How a nanobody's loops meet a small bacterial protein: a residue-by-residue study

The target is a DUF861 domain-containing protein from bacteria; the sequence used may be one domain of it. The binder is a nanobody of 124 residues. Both chains are numbered sequentially from the first residue shown, so the nanobody numbers do not follow an antibody scheme.

Target sequence: MRATRDELPILFGAEPATVRGADWEGLRAMIVSLPAGTDLAPVLKGLPNDLCPCPHWGYVLKGRIRVTYAEGEEILRAGDLFYLPPGHTPLVEEDVEFVEFSRPAEHQAVLDVVERNVAAAGAA

Starting nanobody sequence: QVQLQESGGGLVQAGGSLRLSCATSTHRLDLLTVAWFRQAPGKEREFVAVLFGLINRTDYANSVKNRFTISRDNAKNTVYLQMNSLKPEDTAVYYCAAVVLPFDAYRESDFDNWGQGTQVTVSS

Predicted complex (target, then binder):
């Protein structure tokens, strides 16, 4: 089975900042698009140490992301195959598009926290 | 619902400046998209400026570009519109509007919450 970016349902966000994906054979396959300047730290509040605990495997199609860990950071660029261990926070430095794979339950637990942060912002 | 309250309007001579404030009830201004609209007598409400909180980007109507600046103070949960080089055609009621997260919100219908408006009058 296969899908283009636009055929994948949005799991979170709205254009131009989307996480699109589907659960295929026990793996969440995603295409993520995020504009430069996007900082996901605010939506991760409430996760352990306010960091994303969901491991990610992927490949950067374009752009640049700075990933911060509890100790240190790294830069992901177009053409990089990557693994993000638990405990990371991304900051988008150039408009990015990447493919990402995660376990569905672990990824959904993060999205549930993200959605609670979004709902709290609107509930004030 | 996010509550919005504009202030800072008034009477000013052409060429002068005003700073409008939009106090918000949210403590998550970092997740809000906030815009300014204006409505002159007998006209439809028109877009002026927008700040996309999560991606930290701003955009402006062509008629106000380089004269108006939208900004925010997250500690005070307040968005500002600095209006410089004011012209009589800037005379209008100015409204702030908010929605959580959309990054392509420009139209009146894209926003969920609205303030009551503040009058700006620019005399020649």
């Amino acid at each position: 089975m296969r899908a283009t970016r636009d055929e994948l349902p949005i799991l979170f966000g709205a254009e131009p900042a989307t996480v699109r994906g589907a659960d295929w054979e026990g793996l969440r396959a995603m295409i993520v698009s995020l504009p430069a300047g996007t900082d996901l730290a605010p939506v991760l509040k409430g996760l352990p140490n306010d960091l994303c605990p969901c491991p990610h495997w992927g490949y950067v199609l374009k752009g640049r992301i700075r990933v911060t860990y509890a100790e240190g950071e790294e830069i992901l660029r177009a053409g990089d195959l990557f693994y993000l261990p638990p405990g990371h926070t991304p900051l988008v430095e150039e408009d990015v598009e990447f493919v990402e794979f995660s376990r569905p339950a672990e990824h959904q637990a993060v999205l549930d926290v993200v959605e609670r942060n979004v709902a709290a912002a609107g509930a004030a | 619902q996010v509550q919005l309250q504009e202030s800072g309007g008034g009477l000013v001579q052409a060429g002068g400046s005003l700073r409008l404030s939009c106090a918000t009830s949210t403590h998550r201004l970092d997740l809000l998209t906030v815009a300014w609209f204006r409505q002159a007598p007998g006209k439809e409400r028109e877009f002026v400026a927008v700040l996309f909180g999560l991606i930290n980007r701003t955009d402006y109507a062509n008629s106000v570009k380089n004269r108006f600046t939208i900004s925010r103070d997250n500690a005070k949960n307040t968005v500002y519109l600095q209006m410089n080089s004011l012209k009589p055609e800037d005379t209008a009621v100015y409204y702030c509007a908010a929605v959580v997260l959309p990054f392509d919100a420009y139209r009146e219908s894209d926003f969920d919450n609205w303030g009551q408006g503040t009058q700006v009058t620019v005399s020649s």

Every statement about binding here was inferred from predicted structures; nothing was measured in the laboratory.

In its modelled pose, the starting nanobody used all three of its variable loops (CDRs). In CDR1, Arg28 hydrogen-bonded to the target's Asn117 and to the backbone of its Pro42, and lay against Ala121, although the like-charged Lys45 was close by. Binder Leu31 sat among Val43, Asn117 and Ala121. In CDR2, Ile55 packed against Pro35 and Thr38, while Arg57 formed a salt bridge with Asp95. In CDR3, Val100, Leu101 and Phe103 covered a largely nonpolar surface that included Phe12, Pro16, Ala17, Val118 and Ala121. At the edge, framework residue Val2 met Gly122. The target thus offered mostly small or greasy side chains, with a few charges and exposed backbone groups between them.

The first candidate carried p.Ile55Pro in CDR2, replacing the side chain that lay against the target's Pro35 and Thr38. Predicted binding was stronger, and Pro55 entered the parent sequence. The proline packed on Gly37 instead. Three other contacts disappeared, including the Arg57 salt bridge with Asp95, so the contacts do not explain the gain.

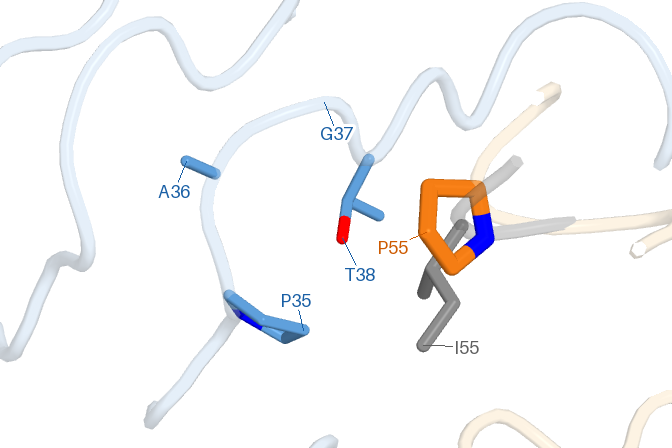
Close-up of p.Ile55Pro, with the old side chain in gray, the new one in orange and target residues Pro35, Ala36, Gly37 and Thr38 in blue. The close-ups each come from a single predicted structure, whose polar contacts are dashed; the text goes by what most predictions agree on, which may be fewer bonds.

The next candidate combined p.Thr26Ile in CDR1 with p.Leu101Tyr in CDR3. Thr26 had hydrogen-bonded to the backbone of the target's Ala121, and Leu101 had packed on Val118. A large loss of affinity was predicted, and the parent sequence was kept. The model gave no reliable placement for either new side chain. Isoleucine cannot make the threonine's side-chain hydrogen bond, which may have contributed, but the two changes cannot be separated.

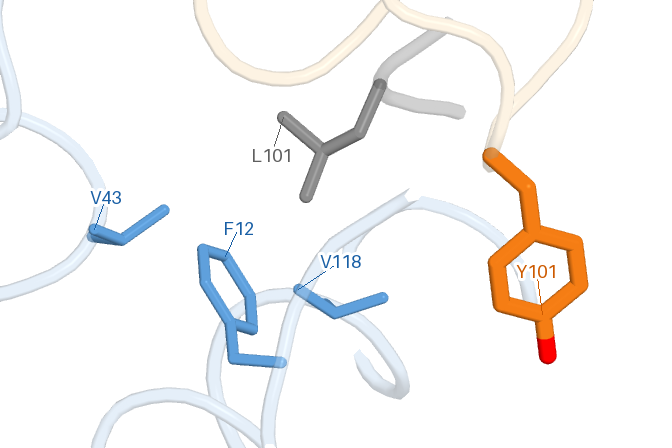
Close-up of p.Leu101Tyr, laid onto the earlier design's pose, near target residues Phe12, Val43 and Val118.

In p.Leu54Met, one nonpolar CDR2 side chain replaced another at a position that had touched the target's Pro42. The candidate ranked level with the parent sequence, which stayed in place. Met54 reached Asp39, Leu40 and Val43, and binder Asp30 gained a salt bridge with Lys45. The similar polarity of the two side chains probably accounts for the near-neutral result, though the extra contacts brought no predicted benefit.

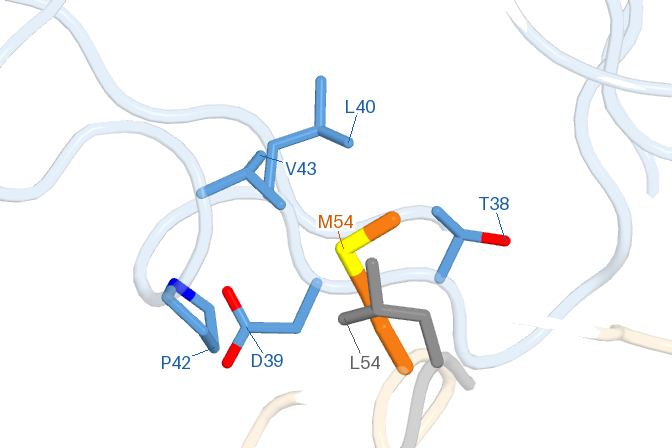
Close-up of p.Leu54Met with target residues Thr38, Asp39, Leu40, Pro42 and Val43.

Two neighbors in CDR3 then changed together: p.Phe103Tyr and p.Asp104Leu. Phe103 had packed on the target's Pro16 and Ala17, whereas Asp104 had only grazed Glu15 and Pro16. This candidate was expected to reduce affinity and was set aside. Tyr103 made only slight contact with Glu15 and Pro16, while Leu104 settled against Pro16 and Pro35. The more polar tyrosine may suit this nonpolar patch less well, but the pair does not show which change mattered.

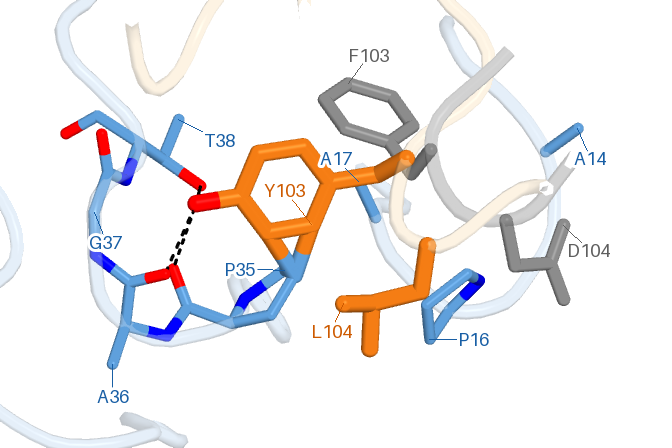
Close-up of p.Phe103Tyr and p.Asp104Leu with target residues Ala14, Pro16, Ala17, Pro35, Ala36, Gly37 and Thr38.

The following candidate, p.Arg28Tyr, removed the CDR1 arginine that hydrogen-bonded to Asn117 and to the backbone of Pro42, packed on Ala121 and sat near Lys45. Predicted binding was far weaker, so Arg28 remained in the parent sequence. Tyr28 had no dependable position in the model. Losing the arginine's charge and its hydrogen bonds probably cost more than was gained by relieving the repulsion from Lys45.

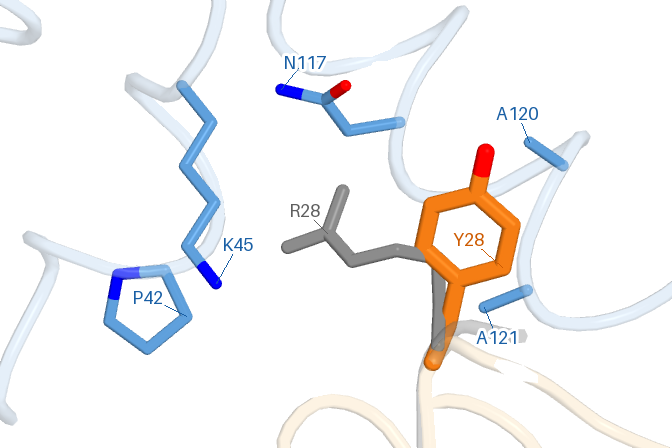
Close-up of p.Arg28Tyr with target residues Pro42, Lys45, Asn117, Ala120 and Ala121.

With p.Asp104Phe, a large aromatic side chain took the place of the aspartate that skimmed the target's Glu15 and Pro16. The candidate ranked lower than the parent sequence and was not carried forward. Yet Phe104 packed on Pro16, binder Asp30 gained a salt bridge with Lys45, and binder Leu32 reached Ala121. These contacts leave the predicted loss unexplained.

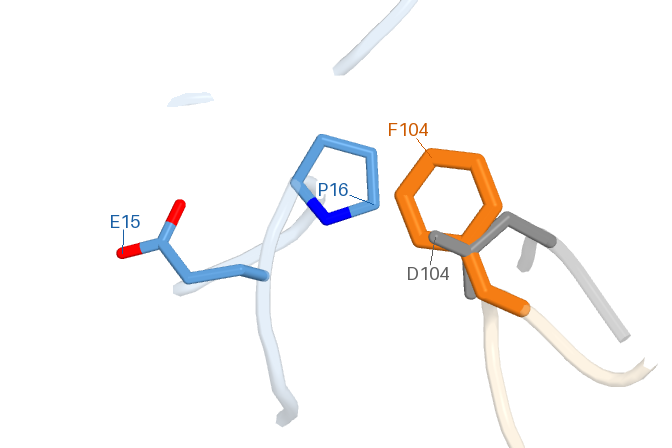
Close-up of p.Asp104Phe with target residues Glu15 and Pro16.

Another candidate joined p.Pro55Ile, which returned the starting residue to CDR2, with p.Pro102Arg in CDR3. Pro55 had packed on the target's Gly37; Pro102 had no lasting contact. A further gain was predicted, and both changes entered the parent sequence. Ile55 again lay against Pro35 and Thr38, while Arg102 still touched nothing steadily. Elsewhere, Arg28 packed on Asn117, Asp30 on Pro42, and the backbone of Leu54 hydrogen-bonded to that of Asp39. The parent sequence now differed from the starting design only at Arg102, so that residue appears helpful, by a route the contacts do not reveal.

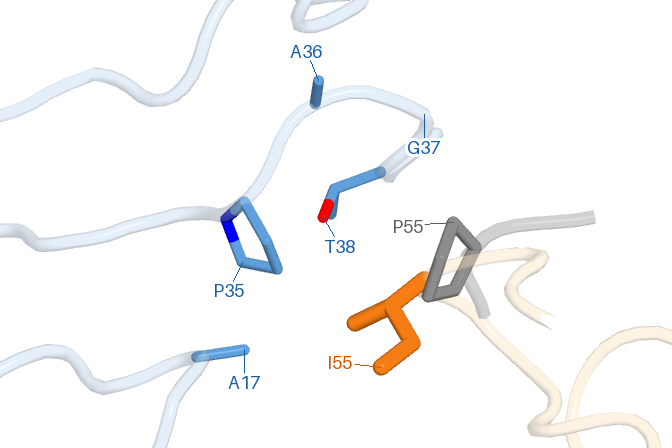
Close-up of p.Pro55Ile with target residues Ala17, Pro35, Ala36, Gly37 and Thr38.

Two CDR3 side chains were then cut back, by p.Leu101Gly and p.Phe103Pro. Leu101 had rested on the target's Phe12 and Val118, and Phe103 had covered Ala14, Glu15, Pro16 and Ala17. Predicted binding dropped sharply, and the parent sequence was unchanged. Neither replacement could be placed with confidence. Much nonpolar surface was lost at once, a likely cause, although the share of each change is unknown.

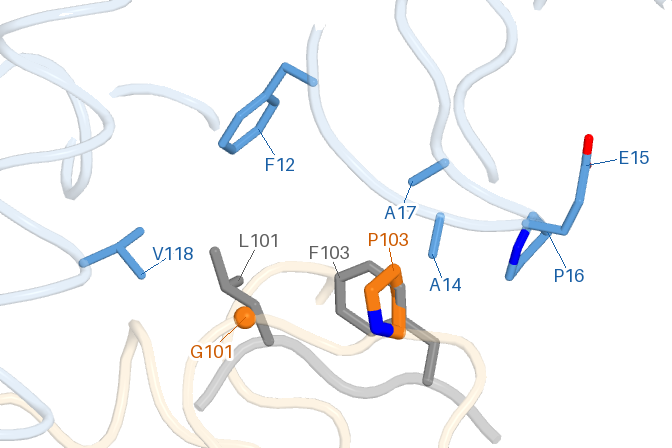
Close-up of p.Leu101Gly and p.Phe103Pro with target residues Phe12, Ala14, Glu15, Pro16, Ala17 and Val118.

The next pair, p.Leu54Lys and p.Ile55Arg, put two positive charges into CDR2. Leu54 had packed on the target's Phe12 and Leu40, with its backbone bonded to that of Asp39, and Ile55 had packed on Pro35 and Thr38. The candidate ranked far lower and was dropped. No trustworthy arrangement emerged for the new residues. Charged side chains are probably a poor match for these mainly nonpolar surroundings, even with Asp39 nearby.

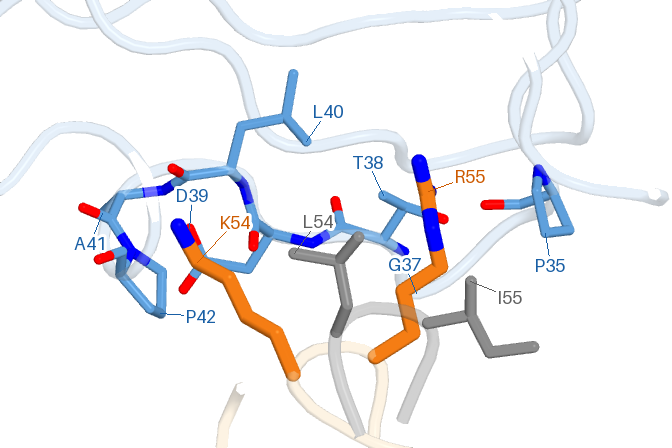
Close-up of p.Leu54Lys and p.Ile55Arg, laid onto the earlier design's pose, near target residues Pro35, Gly37, Thr38, Asp39, Leu40, Ala41 and Pro42.

A negative charge came to the same CDR2 position in p.Leu54Glu, together with p.Leu101Phe in CDR3. Leu54 still contacted Phe12, Leu40 and the Asp39 backbone, and Leu101 touched Phe12 and Val118. This combination was expected to reduce affinity greatly, and the parent sequence stood. Both new side chains lacked a convincing placement. Glutamate's charge may be unwelcome beside nonpolar residues and Asp39, but the contribution of Phe101 remains open.

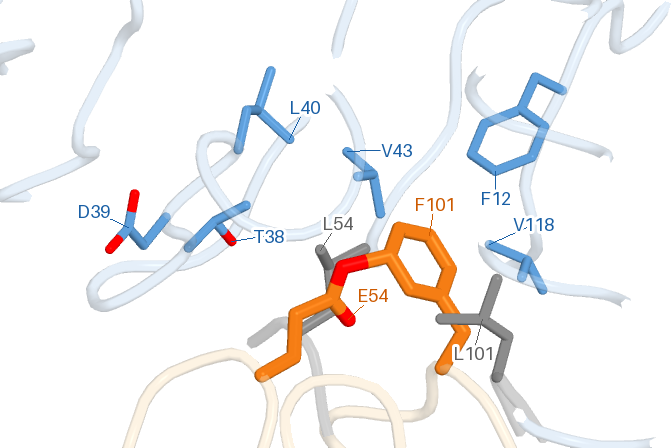
Close-up of p.Leu54Glu and p.Leu101Phe with target residues Phe12, Thr38, Asp39, Leu40, Val43 and Val118.

In p.Ala105Gly and p.Phe111Tyr, both altered CDR3 residues lay away from the target, with no steady contact. Predicted affinity was essentially unchanged, and neither change was adopted. The replacements also made no steady contact, which fits the flat result.

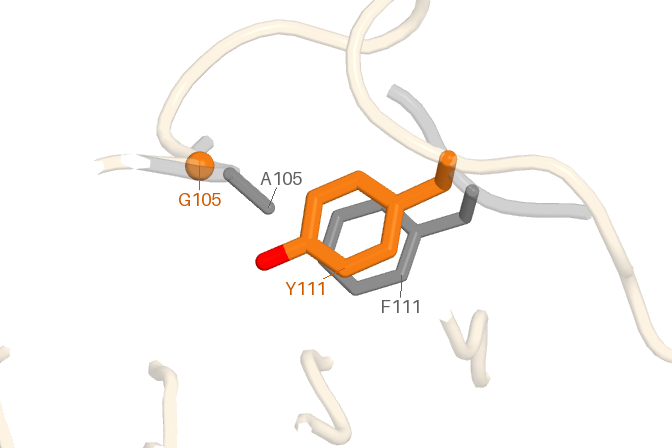
Close-up of p.Ala105Gly and p.Phe111Tyr, with no target residue close enough to be drawn.

The candidate p.Gly53Pro altered a CDR2 residue that did not steadily touch the target but stood next to Leu54. It ranked higher, and Pro53 joined the parent sequence. Proline made no steady contact either. Nearby, Leu54 shifted from Leu40 onto Pro42 and Val43, and Asp30 gained a salt bridge with Lys45, while Leu31 lost Val43. Any benefit was therefore probably indirect, through neighboring residues.

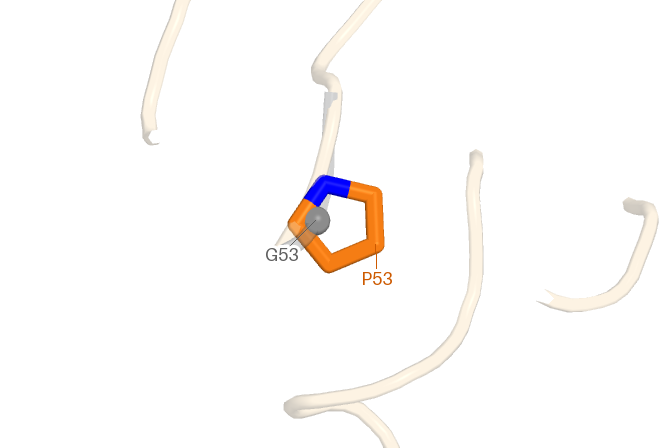
Close-up of p.Gly53Pro, with no target residue close enough to be drawn.

Next came p.Leu32Tyr in CDR1 with p.Phe103His in CDR3. Leu32 had brushed the target's Ala121, and Phe103 had packed across Ala14, Glu15, Pro16 and Ala17. A large predicted loss followed, leaving the parent sequence as it was. Tyr32 gained packing and a hydrogen bond to the backbone of Ala121, but His103 only lightly met its four neighbors, and contacts from Val2, Thr26 and Leu54 were lost. Histidine's smaller, more polar ring may fill the patch less well, though the changes were not tested apart.

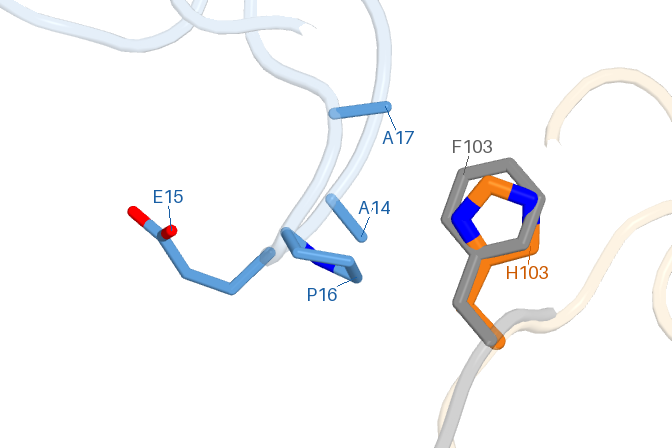
Close-up of p.Phe103His with target residues Ala14, Glu15, Pro16 and Ala17.

A single change, p.Leu54Arg, then replaced the leucine that packed on the target's Phe12, Pro42 and Val43 and whose backbone bonded to that of Asp39. Predicted binding was much weaker, and Leu54 was retained. Arg54 found no reliable position. Here the effect belongs to one residue, and it suggests that a large charged side chain is poorly suited to this nonpolar site.

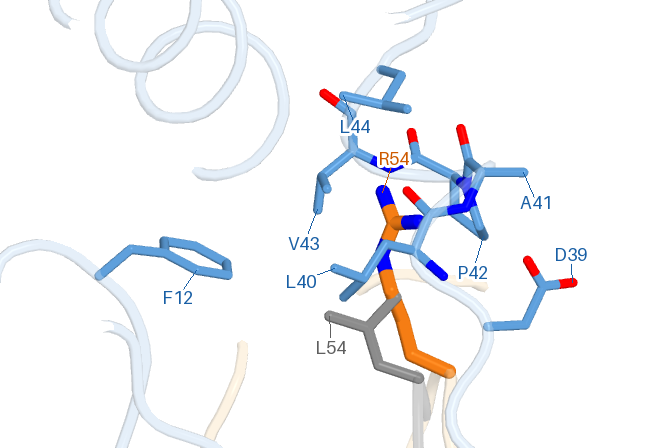
Close-up of p.Leu54Arg, laid onto the earlier design's pose, near target residues Phe12, Asp39, Leu40, Ala41, Pro42, Val43 and Leu44.

Position 28 changed again, this time through p.Arg28Ile. The arginine still hydrogen-bonded to Asn117 and the Pro42 backbone, packed on Ala121 and lay near Lys45. The candidate ranked far below the parent sequence, which kept its arginine. Ile28 retained packing on Asn117 only. The Asp30 salt bridge with Lys45 and the Leu54 contact with Phe12 also vanished, despite small gains at Val2 and Asn56. An uncharged, nonpolar side chain cannot replace arginine's hydrogen bonds, the likeliest reason for the loss.

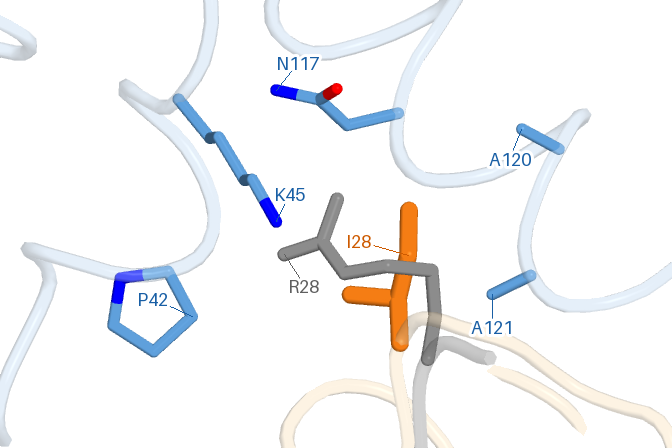
Close-up of p.Arg28Ile with target residues Pro42, Lys45, Asn117, Ala120 and Ala121.

The candidate with p.Thr26Met and p.Asp30Gly altered two polar CDR1 residues. Thr26 had hydrogen-bonded to the backbone of Ala121, and Asp30 had packed on Pro42 and paired with Lys45. Predicted binding was weaker, and the parent sequence was retained. The nanobody adopted a different pose, in which Met26 packed on Ala14 and Gly30 barely met Val118 and Ala121. Losing the aspartate's charge removed its partnership with Lys45, a plausible but unisolated cause.

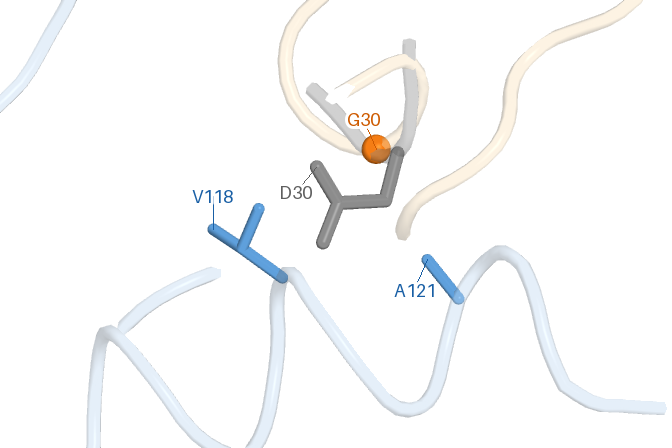
Close-up of p.Asp30Gly, with the old binder laid onto the new pose, near target residues Val118 and Ala121.

The overall best design was therefore the parent sequence carrying p.Gly53Pro and p.Pro102Arg relative to the start. It was predicted to bind far more strongly than the starting nanobody, with a confidently modelled interface.

Final nanobody sequence: QVQLQESGGGLVQAGGSLRLSCATSTHRLDLLTVAWFRQAPGKEREFVAVLFPLINRTDYANSVKNRFTISRDNAKNTVYLQMNSLKPEDTAVYYCAAVVLRFDAYRESDFDNWGQGTQVTVSS

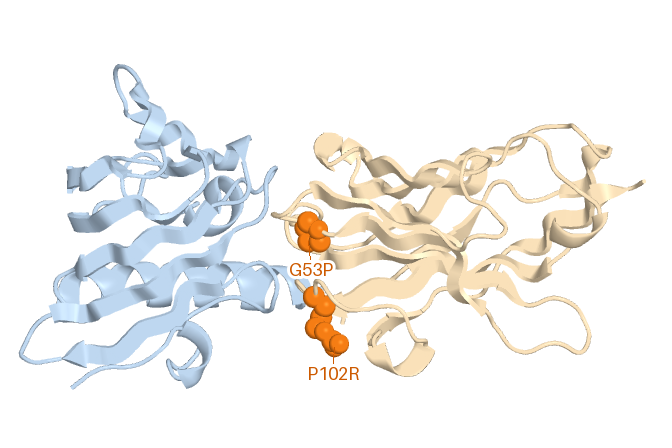
The whole final complex, with the target in pale blue, the binder in pale orange and the side chains that differ from the start as orange spheres.

For this target, the predictions favor a nonpolar binding surface held in place by a few well-matched polar contacts. The clearest requirement is arginine at binder position 28, where it meets Asn117, Ala121 and the Pro42 backbone; tyrosine and isoleucine each brought a large predicted loss on their own. Position 54 favors an uncharged, nonpolar side chain against Phe12, Pro42 and Val43. Methionine was tolerated, arginine alone was strongly disfavored, and lysine and glutamate fared badly in pairs.

In CDR3, the predictions favor keeping Leu101 near Phe12 and Phe103 over Ala14 to Ala17. Every replacement tried at these positions ranked lower, but always alongside another change, so the evidence is suggestive. Aspartate is best kept at 104: phenylalanine alone was unfavorable, even though it added contact. At position 55, both isoleucine and proline appeared in improved designs, so neither is clearly required.

Thr26, bonded to the Ala121 backbone, and Asp30, paired with Lys45, also seem worth keeping, although their changes were tested only in combinations. Arg57, facing Asp95, and Val100, against Val118 and Ala121, were never varied; their value rests on the modelled contacts alone. Finally, Pro53 and Arg102 show that a residue without steady target contact can still improve a prediction, while added contacts do not guarantee a gain.